The target was ribose-5-phosphate isomerase from Candidatus Berkelbacteria.

Target sequence: MLYIAADHAGYNMKEFIRSKMAARGVAFEDFGTFSTEQDDYPAVANRVAKEVIKTGGKGILICGSGVGVSIAANRHKGVRAALLWGRAVARRSREEEDANIACLPARLITNEDAWEIVSTFLSTTFSHLDRYKRRVKQLDA

Starting minibinder: GPAEELAALEAEYARIDAEVDALFDEKPRQAPQNPEGDPELEARIDELIARLIRLLIRMREVRAQ

Computed backbone of the complex, before any changes:
Amino acid sequence: MLYIAADHAGYNMKEFIRSKMAARGVAFEDFGTFSTEQDDYPAVANRVAKEVIKTGGKGILICGSGVGVSIAANRHKGVRAALLWGRAVARRSREEEDANIACLPARLITNEDAWEIVSTFLSTTFSHLDRYKRRVKQLDA
Amino acid sequence: GPAEELAALEAEYARIDAEVDALFDEKPRQAPQNPEGDPELEARIDELIARLIRLLIRMREVRAQ
């Protein structure tokens, strides 16, 4: 299952990504925010993180720089949230870190960049090489 | 059987993943003189990505059998 949320700074980018996913039949749950009115990023990050852990799903979190949602999400044991600013880092976060949450910097990338990142994140498999499995186990400890 | 189906799905994933990677390498950056970019290329990339997502879902289903 896929979960998406943003603070106020990421609201418009979240709506753009939702539109792209809906057009392509990608199922998701949206935990807000639901307007451009100011909202606090830790609440939405925590909600997505909890659902990702509960279900084994994936998450998309968006704030101004991506940093705040990344920090908040990574406070949850089992979350591997990656700050993603391009397709190449999105691909590597999946292949090498088995990242389960993508964190996007709405003020630093375009909506088109965000879609490239999200589509790559959702379509990339974990490589399962022994060195990466070992590192993921250490991250989850 | 399931092992043969999984191997076929993995091979298809690898082919499509390589094609997507190559298409991203040829994708031009959006510029003011071409604000629409290359709509045919974008549609092709999006189609192949949707296929990759479906393949990942199917492979998970086969592994759970």

Every structure and outcome below was computed by structure prediction rather than measured.

## Positions 24 and 28

The first variant changed binder phenylalanine 24 to arginine and proline 28 to arginine, both in helix 1. Phe24 had rested against target Arg87 and Glu116, while Pro28 had no lasting contact. Predicted affinity came out ahead of the starting design, and the variant became the parent.

Arg24 kept that packing and hydrogen-bonded to target Ser119 and Thr120, while binder Asp25 gained a salt bridge to Arg87. These polar contacts may have outweighed placing both arginines near the positive Arg87, but neither swap was tested alone.

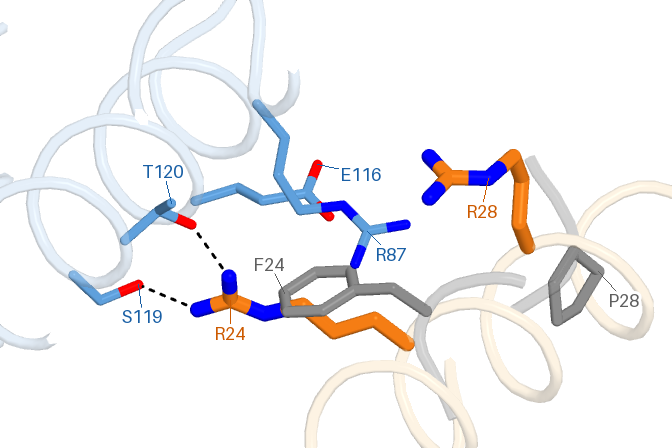
Phenylalanine 24 to arginine and proline 28 to arginine (old side chains gray, new orange), with target Arg87, Glu116, Ser119 and Thr120 in blue. Dashes in these pictures mark polar contacts in a single prediction; the description keeps to bonds found in a majority of the models.

## Position 56

In helix 2, binder leucine 56, which lay against target Ser123, Thr124 and Thr125, went to methionine. Modeling suggested a large gain in affinity, and the swap was kept.

Met56 held those contacts and also reached target Leu122. Its longer, flexible chain probably fitted better where the target helix runs into a loop. Elsewhere, binder Lys27 gained a salt bridge to target Glu112, and binder Asp46 lost its hydrogen bond to target Trp115.

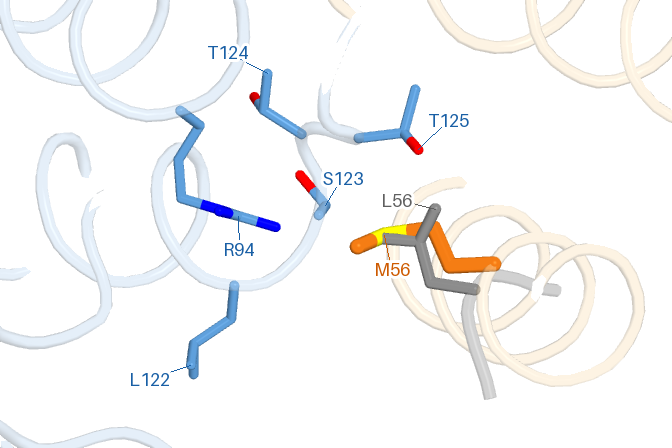
Leucine 56 to methionine, with target Arg94 and Leu122 through Thr125.

## Position 17

Binder aspartate 17, in helix 1, was swapped to glutamate. It had formed a salt bridge with target Arg91, close to the negative Glu95. Predicted affinity was reduced, so the parent stayed.

Glu17 kept the bridge, added packing against Arg91 and remained near Glu95. The contacts did not explain the loss, though the shorter acid may have positioned its charge better.

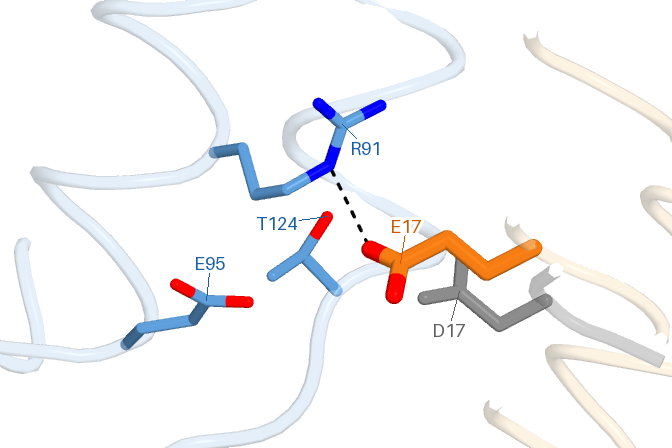
Aspartate 17 to glutamate, with target Arg91, Glu95 and Thr124.

## Position 46

Binder aspartate 46, in helix 2, had leaned on the target's Arg24 and formed a salt bridge with it. Changing it to tryptophan was predicted to favor binding, and this variant became the parent.

Trp46 gave up the bridge but packed against target Arg24, Val26 and Trp115. Covering this largely nonpolar patch was probably worth more than the ion pair. The binder's own Arg24 also gained a salt bridge to target Glu116.

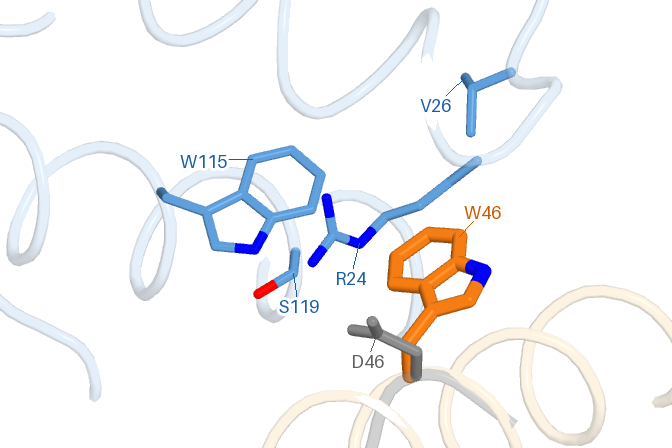
Aspartate 46 to tryptophan, with target Arg24, Val26, Trp115 and Ser119.

## Position 53

Binder isoleucine 53, set against target Leu122 and Ser123, was changed to methionine. The binder carrying this swap was impaired in modeled binding, and the parent was retained.

Met53 touched Ser123 but not Leu122, while binder Met59 picked up target Thr125. The compact, branched isoleucine may have filled this spot better.

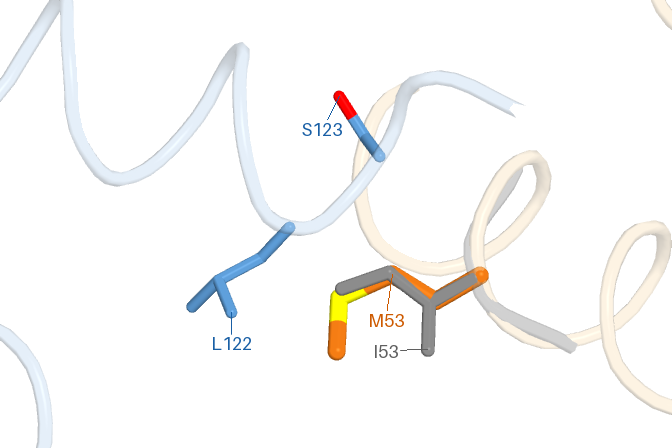
Isoleucine 53 to methionine, with target Leu122 and Ser123.

## Position 24

Binder arginine 24 went to lysine. It had packed against target Arg87 and Glu116, with a salt bridge to Glu116 and a hydrogen bond to Ser119. Computed affinity came out far behind the parent, and arginine stayed.

Lys24 still touched Arg87 and hydrogen-bonded to Ser119 and Thr120, but lost Glu116. Binder Lys27 also lost its bridge to target Glu112. Charge alone seemed insufficient, perhaps because arginine's broad guanidinium group could engage Glu116 and Ser119 together.

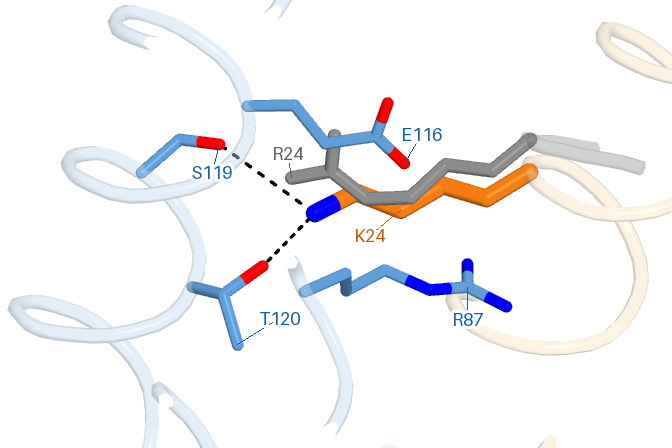
Arginine 24 to lysine, with target Arg87, Glu116, Ser119 and Thr120.

## Positions 21 and 30

This variant changed binder aspartate 21 to glutamine and glutamine 30 to lysine. Asp21 had formed salt bridges with target Arg87 and Arg91, whereas Gln30 had no regular partner. Modeling suggested that the binder gained affinity, and both swaps were carried forward.

Gln21 hydrogen-bonded to Arg87 and lay against Arg91, while Lys30 made no persistent contact. With binder Asp17 and Asp25 already pairing with those arginines, a neutral polar residue between them may have eased the crowding of negative charge. The swaps' separate contributions remained unknown.

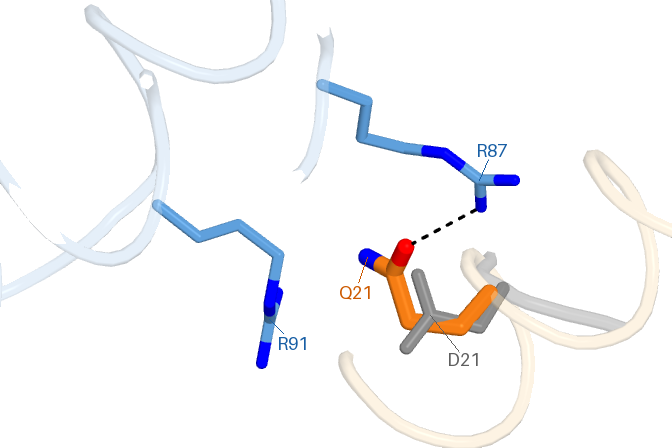
Aspartate 21 to glutamine, with target Arg87 and Arg91.

## Position 49

Binder isoleucine 49, in helix 2, only grazed target Ser119 and Ser123 and was shortened to valine. Expected affinity was essentially unchanged, and the parent kept isoleucine.

Val49 brushed the same serines, suggesting that the extra carbon had contributed little.

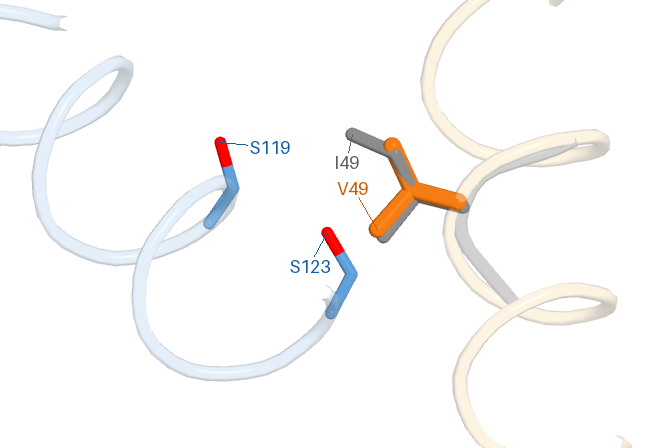
Isoleucine 49 to valine, with target Ser119 and Ser123.

## Positions 46 and 56

Binder tryptophan 46 went to threonine and methionine 56 to histidine. Trp46 had covered target Arg24, Val26 and Trp115, and Met56 had lain along Ser123 to Thr125. The pair was predicted to disfavor binding strongly and was dropped.

The variant could not be placed reliably on the target. Losing nonpolar packing at both sites was a plausible cause, though either swap might have dominated.

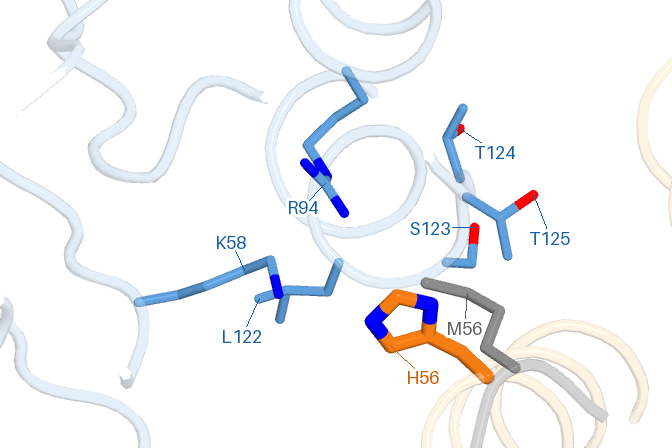
Methionine 56 to histidine, with target Lys58, Arg94 and Leu122 through Thr125.

## Positions 21 and 25

Binder glutamine 21 was returned to aspartate, and aspartate 25 went to arginine. Gln21 had contacted target Arg87 and Arg91, and Asp25 had formed a salt bridge with Arg87. With these swaps, predicted binding was weaker than the parent's, and neither was kept.

Asp21 regained its bridges to both arginines, but Arg25 found no stable partner. Losing the acid beside Arg87, losing Gln21, or both could have been responsible.

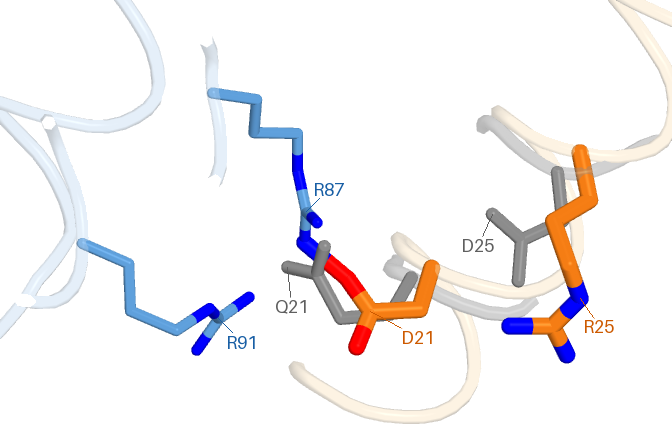
Glutamine 21 to aspartate and aspartate 25 to arginine, with target Arg87 and Arg91.

## Positions 17 and 49

The next variant took binder aspartate 17, the salt-bridge partner of target Arg91, to phenylalanine, and isoleucine 49, at the edge of Ser119 and Ser123, to alanine. Its modeled affinity fell far behind, and the parent stood.

No trustworthy binding position emerged. Phenylalanine could not supply the salt bridge, and alanine may have left a gap, but the effects could not be separated.

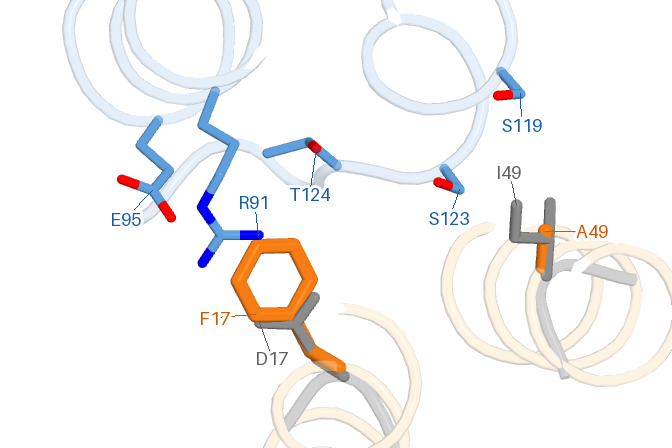
Aspartate 17 to phenylalanine and isoleucine 49 to alanine, laid onto the parent's pose, with target Arg91, Glu95, Ser119, Ser123 and Thr124.

## Positions 21 and 28

Binder glutamine 21 went to phenylalanine and arginine 28 to methionine. Gln21 had contacted target Arg87 and Arg91, while Arg28, near Arg87, had by now formed a salt bridge with Glu116. Modeling suggested a large loss of affinity, and the variant was set aside.

Its placement was uncertain. Both swaps put nonpolar groups against charged surface, which may have cost hydrogen bonding and ion pairing.

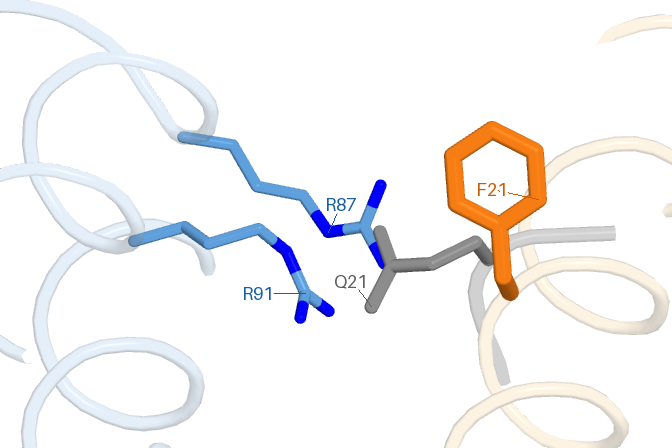
Glutamine 21 to phenylalanine, with target Arg87 and Arg91.

## Positions 28 and 49

Binder arginine 28, paired with target Glu116, went to glutamate, and isoleucine 49, lightly touching Ser119 and Ser123, also went to glutamate. Predicted affinity was sharply reduced, leaving the parent in place.

The model gave no dependable arrangement of the complex. Glu28 might have repelled Glu116, and Glu49 might have brought an unpaired charge into the interface.

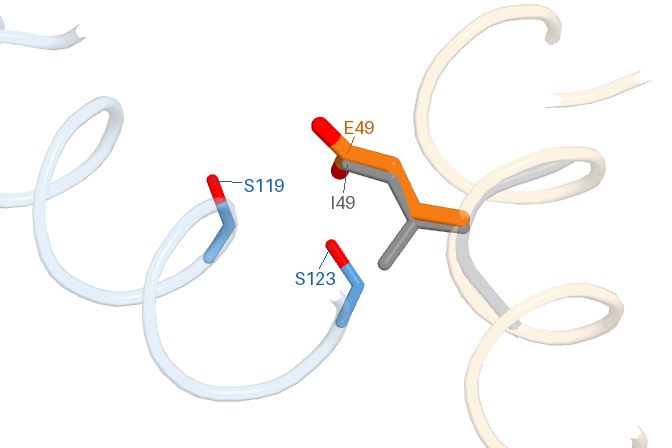
Isoleucine 49 to glutamate, laid onto the parent's pose, with target Ser119 and Ser123.

## Positions 21 and 49

Here binder glutamine 21, next to target Arg87 and Arg91, went to tyrosine, and isoleucine 49, skimming Ser119 and Ser123, went to threonine. Together they were computed to disfavor binding greatly, and both were discarded.

Tyr21 rested on Arg87 without the hydrogen bond or the Arg91 contact. Thr49 brushed the serines much as the similarly sized valine had. The visible losses were at position 21, but threonine's polarity could also have mattered.

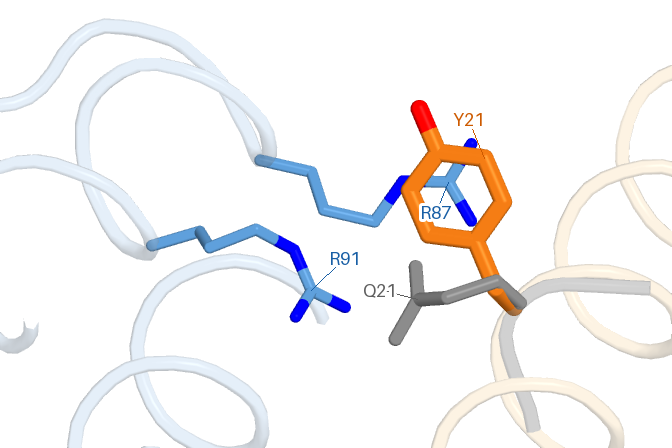
Glutamine 21 to tyrosine, with target Arg87 and Arg91.

## Position 17 alone

Binder aspartate 17, with its salt bridge to target Arg91, was trimmed to alanine. Carrying this swap, the binder was severely impaired in predicted binding, so aspartate stayed.

The variant had no well-defined position on the target. This single swap pointed to the salt bridge as an anchor, consistent with the smaller loss for glutamate, which had preserved it.

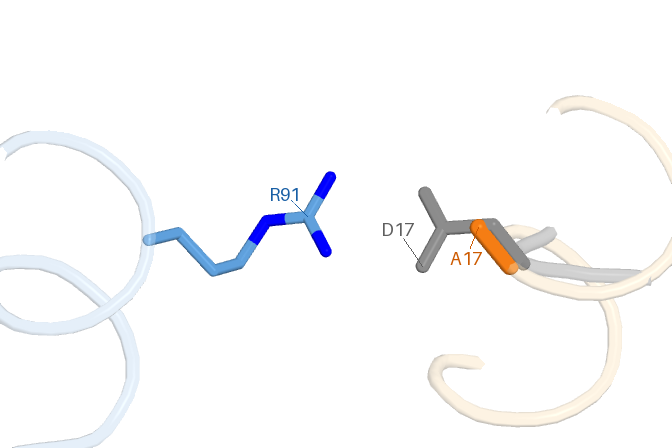
Aspartate 17 to alanine, laid onto the parent's pose, with target Arg91.

## Position 52

Binder leucine 52, which sat against target Ser123 from helix 2, was changed to threonine. Predicted affinity came out behind the parent, and the swap was rejected.

Thr52 scarcely reached Ser123. It was probably too short to maintain the packing, and it was also less suited to a helix.

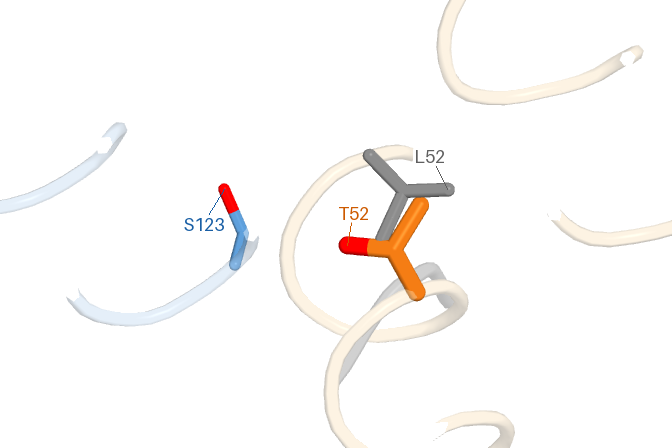
Leucine 52 to threonine, with target Ser123.

## The resulting design

The best design carried Gln21, Arg24, Arg28, Lys30, Trp46 and Met56. Its predicted binding was far better than the starting design's, and its interface was modeled with confidence.

Final sequence: GPAEELAALEAEYARIDAEVQALRDEKRRKAPQNPEGDPELEARIWELIARLIRLMIRMREVRAQ

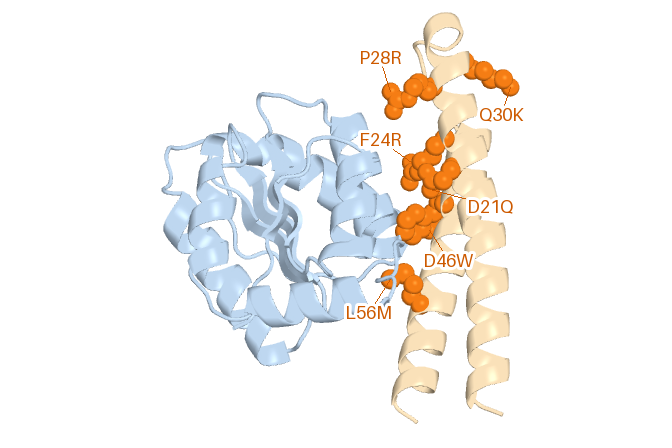
The final complex, with the target pale blue, the binder pale orange and side chains that differ from the start as orange spheres.

## What the predictions favored

On helix 1, the predictions favored specific polar partners: aspartate at 17 for target Arg91, and arginine at 24 for Glu116 and Ser119. Gln21 and Asp25 facing Arg87, and Arg28 facing Glu116, were supported only by paired swaps. Binder Tyr13 hydrogen-bonded to the backbone of target Ser123 and Thr125 but was never varied.

On helix 2, they favored nonpolar packing: tryptophan at 46 over target Arg24, Val26 and Trp115, and leucine at 52, isoleucine at 53 and methionine at 56 around Ser123. Isoleucine and valine served about equally at 49.

The predictions argued against replacing Asp17 or Arg24, even with the same charge, and against methionine at 53 or threonine at 52. Aromatics at 21, and alanine or polar residues at 49, also looked worth avoiding, although each was tested only alongside another swap.